# Designing a nanobody against a Pseudobutyrivibrio acyl carrier protein

The target is an acyl carrier protein from Pseudobutyrivibrio, possibly a single domain of it.

Target sequence: MAACNYIYEMVEVGKMTILERLKNVLMNNYNVAEELFDGNTSFVDDLHLDSLELLEMILTIEDEFDITIPEEKVESITTINELVSVIENAEVAG

Starting nanobody (the binder, numbered sequentially): QVQLVETGGGLVQAGGSLRLSCAASGNLSRSTIMGWYRQAPGKQRELVAAIAIGRKGVYADSVQGRFTISRDNAKNAVYLQMNSLTPEDTAVYFCNAGGGPSSGIFGKENYWGQGTQVTVSS

Computed backbone of the complex, before any changes:
Amino acid sequence: MAACNYIYEMVEVGKMTILERLKNVLMNNYNVAEELFDGNTSFVDDLHLDSLELLEMILTIEDEFDITIPEEKVESITTINELVSVIENAEVAG
Amino acid sequence: QVQLVETGGGLVQAGGSLRLSCAASGNLSRSTIMGWYRQAPGKQRELVAAIAIGRKGVYADSVQGRFTISRDNAKNAVYLQMNSLTPEDTAVYFCNAGGGPSSGIFGKENYWGQGTQVTVSS
């Protein structure tokens, strides 16, 4: 029982760390209520970010996660889940 | 402490061009967005263009295709090439580093220049 829980928790911590860190970054910088964080939440349609705010978000994410997001991938990031996926792929590649 | 110095403003006839320059002195994070805002008499200050290192510039709809923002990372400077100017472009143009008026969402640096007058005569 304990050994199985330990292994399961280690795997879950890895995934939770990226999403949890992302939530912390966005909440600290956007002052967005936690209940608005849904994987399908759209930065433009739901959070109403303009082009400058989107640019600032991307730069903040690159700094926090120590990654580089290619411009072509930036244009495809519409939701929180898509951003998490881009972060995951960038950290694995790096 | 960062100081922003704008140059290049002036009087120009409609259809003409101007190039604004803004140099930053002091320490700016390399992730800092630099850009230009403008304010016409009786109007609110509005974004004109902004750019970050390694990214495409972003532009207000009213200047898209006529204005081009660029950045010289070695000089820590930003430039605004303004073409096909009209009297509606007449305003004080302010250099900004950190973020625009809406950047209160991010707790980042926010520095403004003193402004440079651009006047477009018909």

All structures and binding outcomes here are computed predictions rather than measurements.

## 1. A50L and I105F

The binder's Ala50 (CDR2) grazes target Leu52, and its Ile105 (CDR3) packs against target Asn29 and Tyr30. With both enlarged, predicted affinity is far lower than for the starting design. No reliable pose emerges, so crowding at either site is only a possibility.

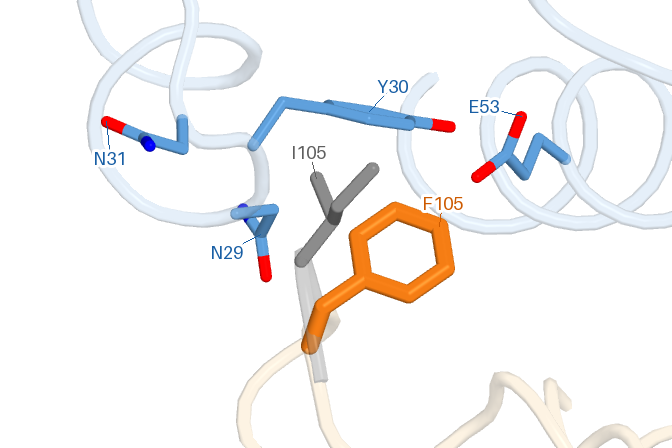
I105F near target Asn29 and Tyr30, with the old side chain in gray, the new one in orange and target residues in blue. The close-ups each come from a single predicted structure, whose polar contacts are dashed; only those that persist from model to model count as bonds in the text.

## 2. A52I, K56G and F106Y

In CDR2, Ala52 touches target Leu55 and Leu59, while Lys56 rests on target Glu71 and forms a salt bridge with Glu75. CDR3's Phe106 lies against target Glu56, Met57 and Thr60. The variant is predicted to bind much worse. Its placement is uncertain, and added bulk cannot be separated from lost charge as the cause.

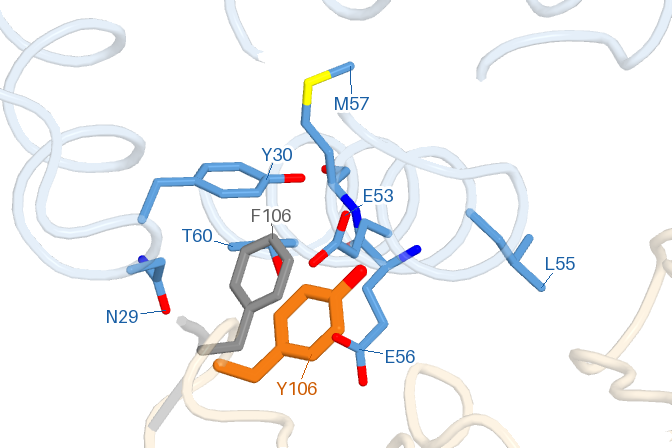
F106Y, overlaid on the earlier pose, with target Glu56, Met57 and Thr60.

## 3. G107R

Gly107 in CDR3 only brushes target Asn29. Predicted affinity is about unchanged, and the starting design remains the current lead. The arginine finds no lasting partner, which suggests that positive charge alone earns little, even on this acidic target.

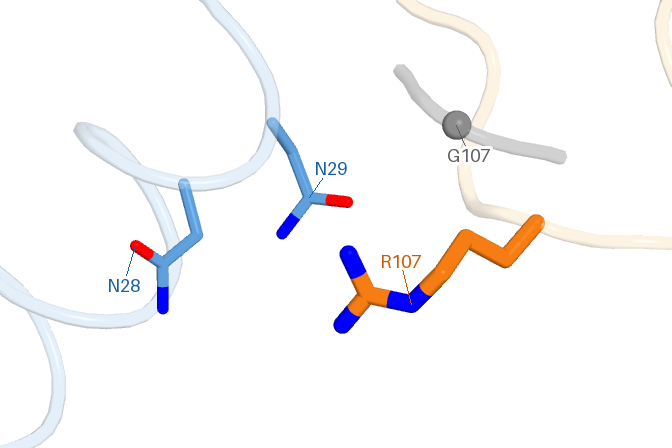
G107R near target Asn28 and Asn29.

## 4. I33V and V58R

Ile33 in CDR1 sits against target Leu52, Leu55, Glu56 and Leu59, and Val58 in CDR2 touches target Ser51. The variant is expected to be a weaker binder. It has no dependable pose, though a shorter side chain at 33 or a bulky charge at 58 could each disturb packing around the target's leucines.

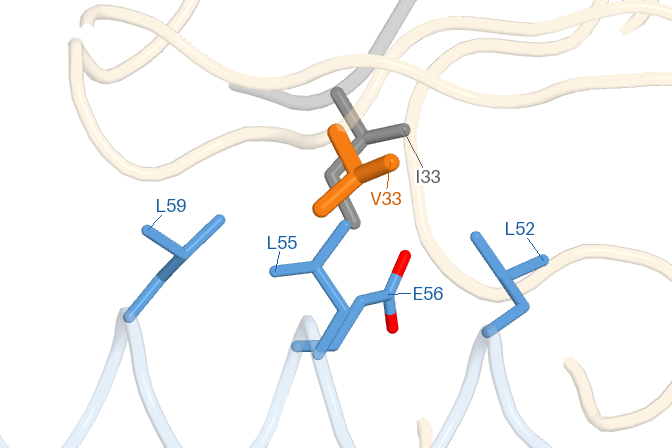
I33V with target Leu52, Leu55, Glu56 and Leu59.

## 5. R55K

Arg55 in CDR2 touches target Leu55, forms salt bridges with Glu62 and Glu71, and hydrogen-bonds to the Ile69 backbone. The lysine variant is predicted to bind better and becomes the current lead.

Lys55 gives up the Glu71 salt bridge, keeps the other contacts and adds target Val74. The binder's Lys56 also gains a backbone hydrogen bond to Glu71. Lysine's slimmer tip probably fits this partly hydrophobic site more easily while still supplying a positive charge.

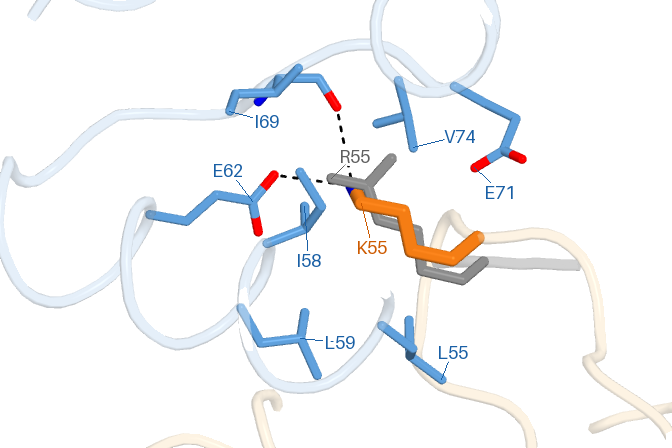
R55K among target Leu55, Glu62, Ile69, Glu71 and Val74.

## 6. I33L, G99P and S102N

Ile33 contacts the target's leucine patch and Glu56. In CDR3, Gly99 grazes target Glu56 and Ser102 has no stable contact. Predicted affinity is higher, and all three edits are carried forward.

Asn102 packs against target Glu53 and Glu56, hydrogen-bonding to Glu56 through both backbone and side chain. Leu33 retains Leu55 and Leu59, while Pro99 still just reaches Glu56. The binder's Pro101 moves from target Leu59 and Thr60 to Leu52, and its Ile105 gains Thr60 and a backbone hydrogen bond to Asn29. The new bonds and a proline-stiffened loop may both help, but no edit is isolated.

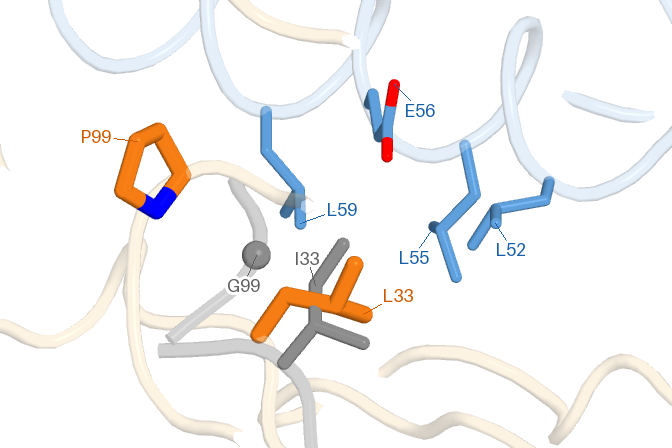
I33L and G99P with target Leu52, Leu55, Glu56 and Leu59.

## 7. G104D

Gly104 in CDR3 hydrogen-bonds through its backbone to target Asn29. The variant is predicted to bind about as well and is not kept. Asp104 preserves that bond, although the binder's Ile105 loses its own to Asn29. The contribution at 104 appears to come from the main chain.

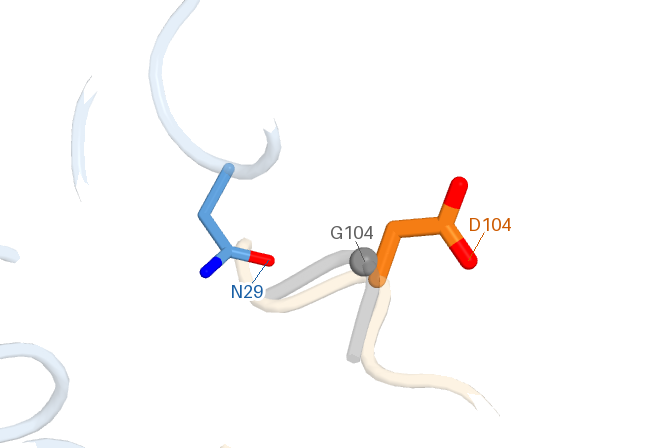
G104D beside target Asn29.

## 8. V58S and I105M

The binder's Val58 now touches target Ser51, Leu52 and Leu55, and its Ile105 contacts Asn29 and Thr60. Together the edits lower predicted affinity. Ser58 hydrogen-bonds to Ser51 and keeps Leu52 but loses Leu55, while Met105 makes no persistent contact. The new polar bond apparently fails to offset these losses.

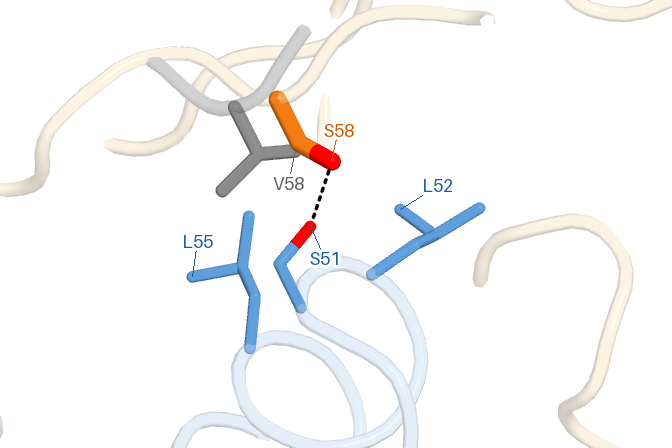
V58S with target Ser51, Leu52 and Leu55.

## 9. S31F and G57P

Ser31 in CDR1 lightly touches target Leu59 and Asp63, while Gly57 in CDR2 has no steady partner. The variant is expected to be a stronger binder and becomes the current lead.

Phe31 lies against target Glu62 and Asp63, and the binder's Arg30 gains a hydrogen bond to Thr68. Its Lys56 loses the Glu75 salt bridge, and its Val58 loses Leu52. The ring plausibly covers surface that serine cannot reach. Pro57 makes no lasting contact but may stiffen CDR2, so the credit cannot be assigned.

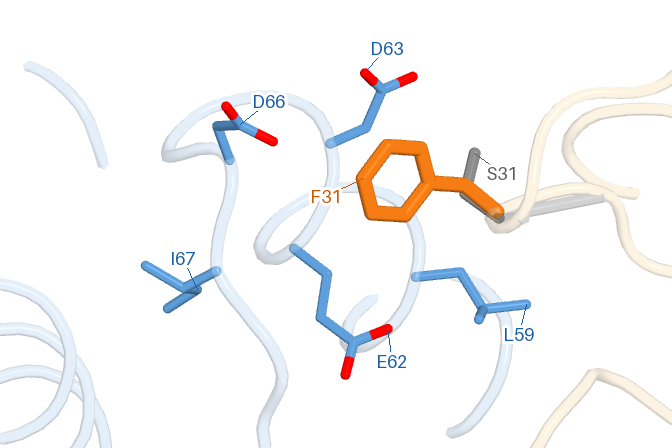
S31F near target Leu59, Glu62 and Asp63.

## 10. R30W and K108Y

Arg30 in CDR1 forms a salt bridge with target Asp66 and a hydrogen bond with Thr68. Lys108 in CDR3 pairs with target Asp63. Predicted affinity is far lower with the aromatic replacements. Neither holds a contact, the pose shifts, and the binder's Phe31 leaves Glu62 and Asp63. The positive charges likely help anchor the binder along this acidic stretch.

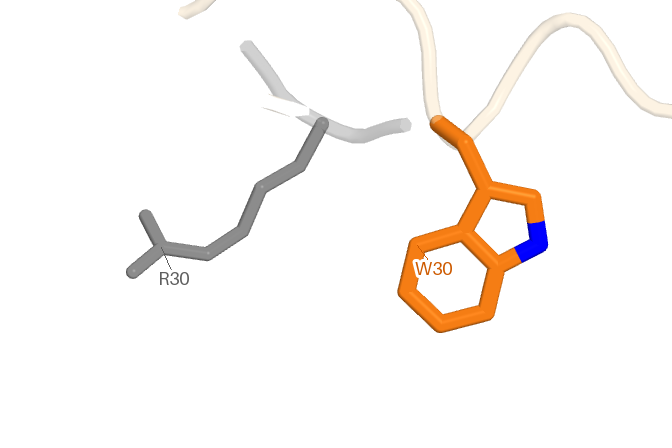
R30W, with the old binder overlaid on the new pose and no target residue near enough to draw.

## 11. K55Y

The binder's Lys55 contacts target Leu55, Val74 and the Ile69 backbone, and forms a salt bridge with Glu62. The tyrosine variant is predicted to bind worse.

Tyr55 actually touches more of the target, adding Ile58, Leu59 and Glu71. However, a neutral hydrogen bond replaces the Glu62 salt bridge, and the binder's Arg30 loses Thr68. Taken with the arginine result, this suggests that a slim, positive side chain matters more here than extensive packing.

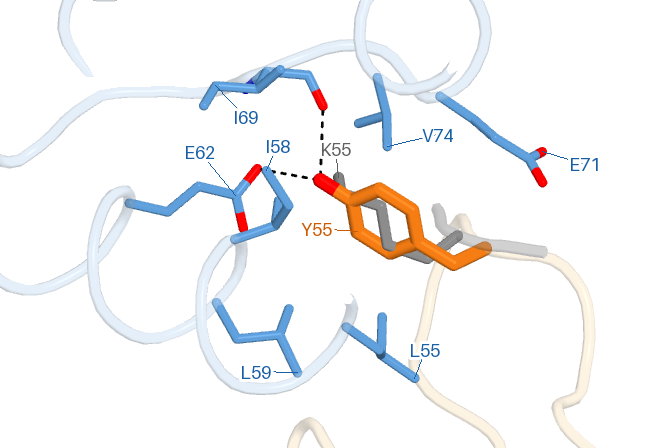
K55Y among target Leu55, Ile58, Leu59, Glu62 and Ile69.

## 12. G54N

Gly54 in CDR2 makes only glancing contact with target Glu71. Predicted affinity stays about level, so the current lead stands. Asn54 is just as marginal, as would be expected at the edge of an interface.

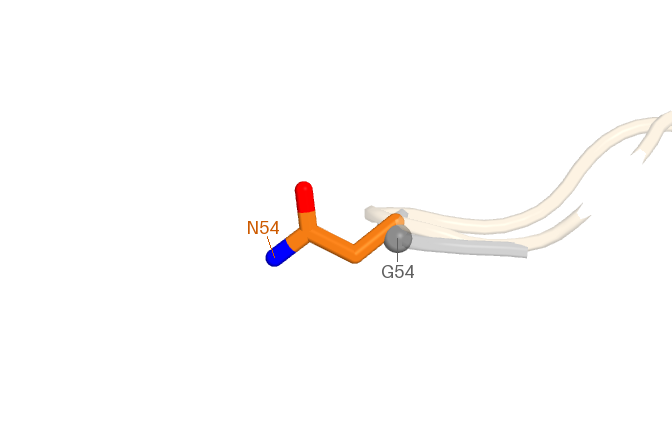
G54N, with no target residue close enough to show.

## 13. F31H and K108Y

The binder's Phe31 rests on target Glu62 and Asp63, and its Lys108 forms a salt bridge with Asp63. This variant is expected to be a weaker binder. His31 keeps the packing and adds a hydrogen bond to Glu62, while Tyr108 hydrogen-bonds to Asp63. Losing the charge at 108 could explain both this result and trial 10, although the smaller, more polar ring at 31 may contribute.

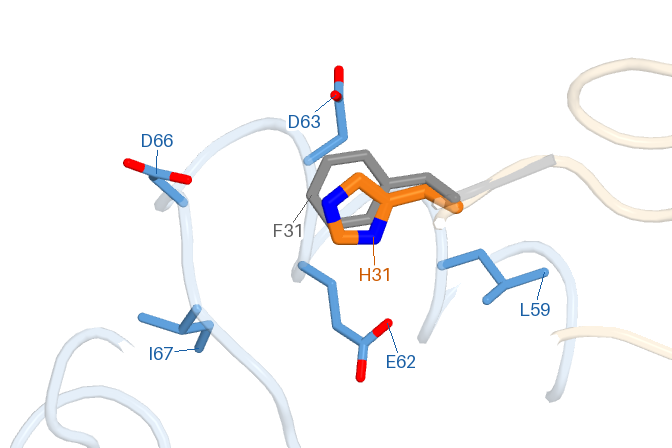
F31H near target Glu62 and Asp63.

## 14. A50V and P101W

The binder's Ala50 grazes target Leu52, and Pro101 in CDR3 packs against the same leucine. Predicted affinity is lower. Val50 gains nothing, and Trp101 leaves Leu52 and only skims Glu56. The neighboring Asn102 loses Glu53 and its hydrogen bonds to Glu56, suggesting that Pro101 helps position it, though A50V may share the cost.

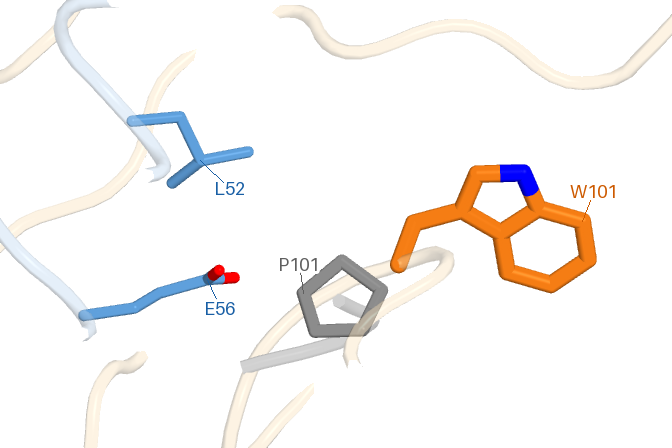
P101W with target Leu52 and Glu56.

## 15. G100P

Gly100 in CDR3 lies just within reach of target Glu56. The proline variant is predicted to bind worse. Pro100 packs against target Asp63, but the binder's Asn102 again loses Glu53 and its hydrogen bonds to Glu56. The loop probably needs a backbone shape at 100 that glycine allows and proline does not.

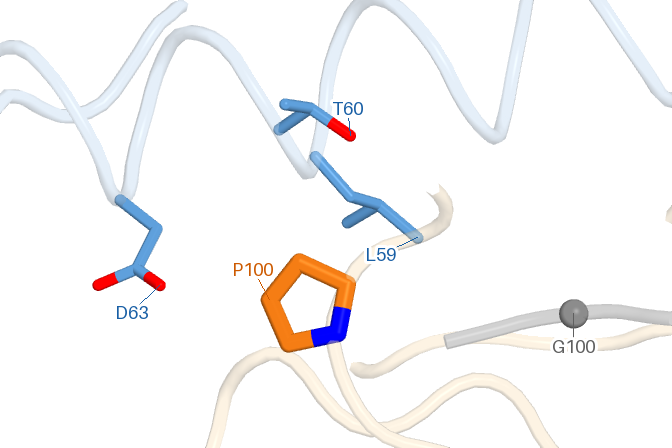
G100P near target Leu59, Thr60 and Asp63, with the old binder overlaid on the new pose.

## 16. P101T and G104P

The binder's Pro101 touches target Leu52, and the Gly104 backbone bonds to target Asn29. The variant is expected to be a much weaker binder.

Thr101 has no stable contact, and Pro104 loses the Asn29 bond, perhaps because proline, unlike glycine or aspartate, has no backbone NH. The pose shifts, and the binder's Arg30 leaves Asp66 and Thr68. Changes in CDR3 thus appear to affect CDR1 as well.

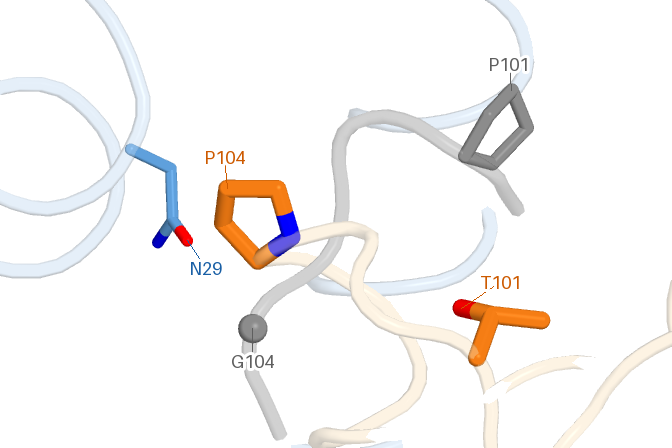
P101T and G104P with target Asn29, the old binder overlaid on the new pose.

## 17. F31K and G54S

The binder's Phe31 covers target Glu62 and Asp63, while its Gly54 brushes Glu71. The pair of edits is predicted to bind worse.

Lys31 keeps the packing and adds a Glu62 salt bridge and a hydrogen bond to the Ile67 backbone, but the binder's Arg30 loses Asp66. Ser54 remains peripheral. Because position 54 tolerates asparagine, F31K is the likelier cause, with an uncharged ring perhaps fitting better between the positive Arg30 and Lys55.

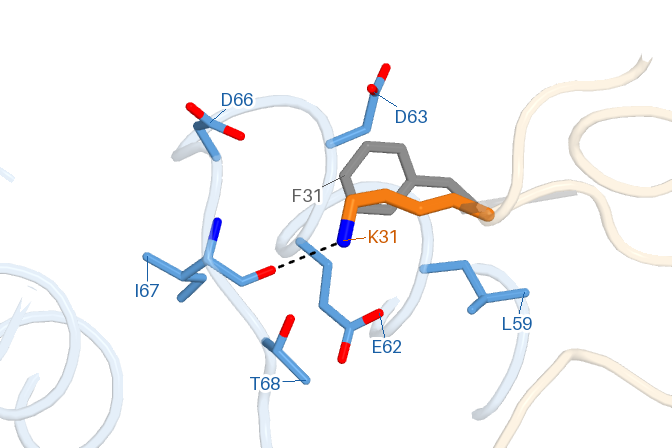
F31K near target Glu62, Asp63, Asp66 and Ile67.

## 18. P101G, N102S and S103R

In CDR3, Pro101 touches target Leu52, Asn102 engages Glu53 and Glu56, and Ser103 skims Asn29, Glu56 and Thr60. Predicted affinity falls sharply.

Gly101 makes only faint contacts, Ser102 bonds through its backbone to Thr60 instead, and Arg103 finds no steady partner. The pose shifts, and the binder's Arg30 again loses its partners. The edits probably undo the loop's shape, although their separate effects are unknown.

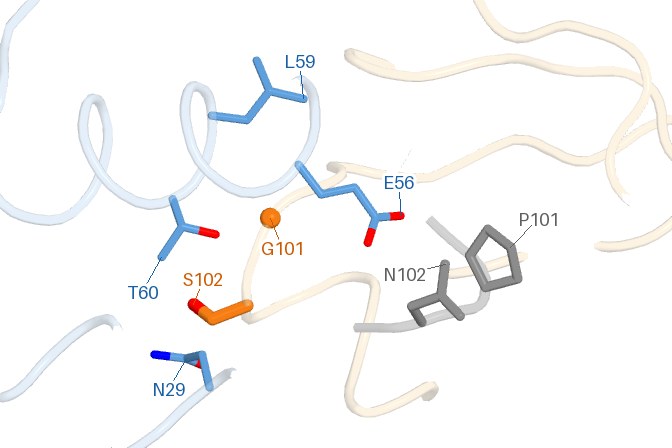
N102S and P101G near target Asn29, Glu56, Leu59 and Thr60, with the old binder overlaid on the new pose.

## 19. I105H

The binder's Ile105 packs against target Thr60 and bonds through its backbone to Asn29. Predicted affinity is essentially the same, and the edit is not adopted. His105 keeps these contacts, reaches Asp63 and hydrogen-bonds to Glu64. The added contacts do not explain the flat result.

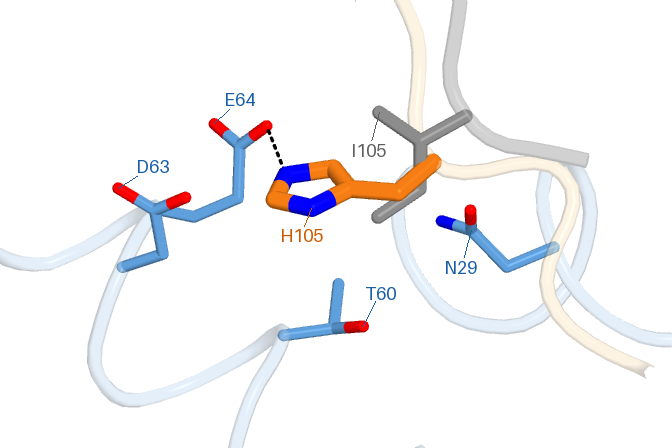
I105H with target Asn29, Thr60, Asp63 and Glu64.

## The final design and what the target favors

The best design comes from trial 9 and carries S31F, I33L, R55K, G57P, G99P and S102N. It is predicted to bind far better than the starting nanobody, with moderate confidence in the modelled interface.

Final sequence: QVQLVETGGGLVQAGGSLRLSCAASGNLSRFTLMGWYRQAPGKQRELVAAIAIGKKPVYADSVQGRFTISRDNAKNAVYLQMNSLTPEDTAVYFCNAGPGPNSGIFGKENYWGQGTQVTVSS

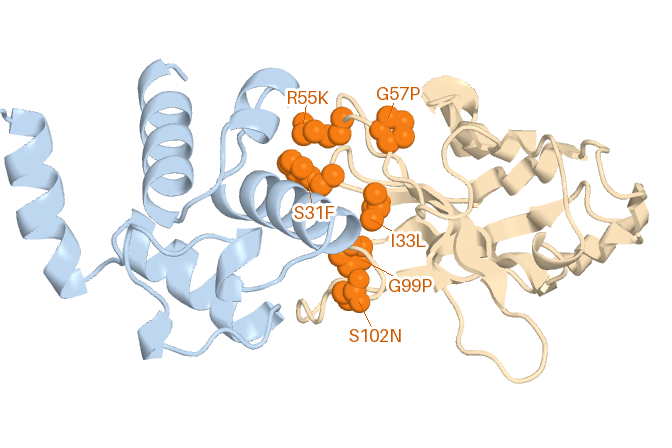
The final complex, with the target in pale blue, the binder in pale orange and side chains that differ from the start as orange spheres.

The predictions favor a hydrophobic center bordered by well-placed charges. The target's helical Leu52, Leu55 and Leu59 are covered by the binder's Leu33, framework Leu47, Ala52, Val58 and Pro101, all nonpolar and of small to medium size. Phenylalanine is the preferred residue tried at binder position 31, against target Glu62 and Asp63, though it is never tested alone.

The acidic border favors positive side chains at specific binder positions: Arg30 for target Asp66, Lys108 for Asp63 and Lys55 for Glu62. The evidence is clearest at 55, where single edits place lysine above both arginine and tyrosine.

In CDR3, the predictions favor keeping Gly100, Pro101 and Asn102, which appear to set up the hydrogen bonds to target Glu56, along with a backbone at 104 able to bond to Asn29. Binder positions 54, 104, 105 and 107 each accept a substitution with little predicted effect.

The predictions argue against replacing the anchoring charges with aromatics, placing proline at 100, and probably also placing proline at 104 or removing it from 101. Extra contacts at one position are a poor guide when the edit costs a neighbor its salt bridge or hydrogen bonds.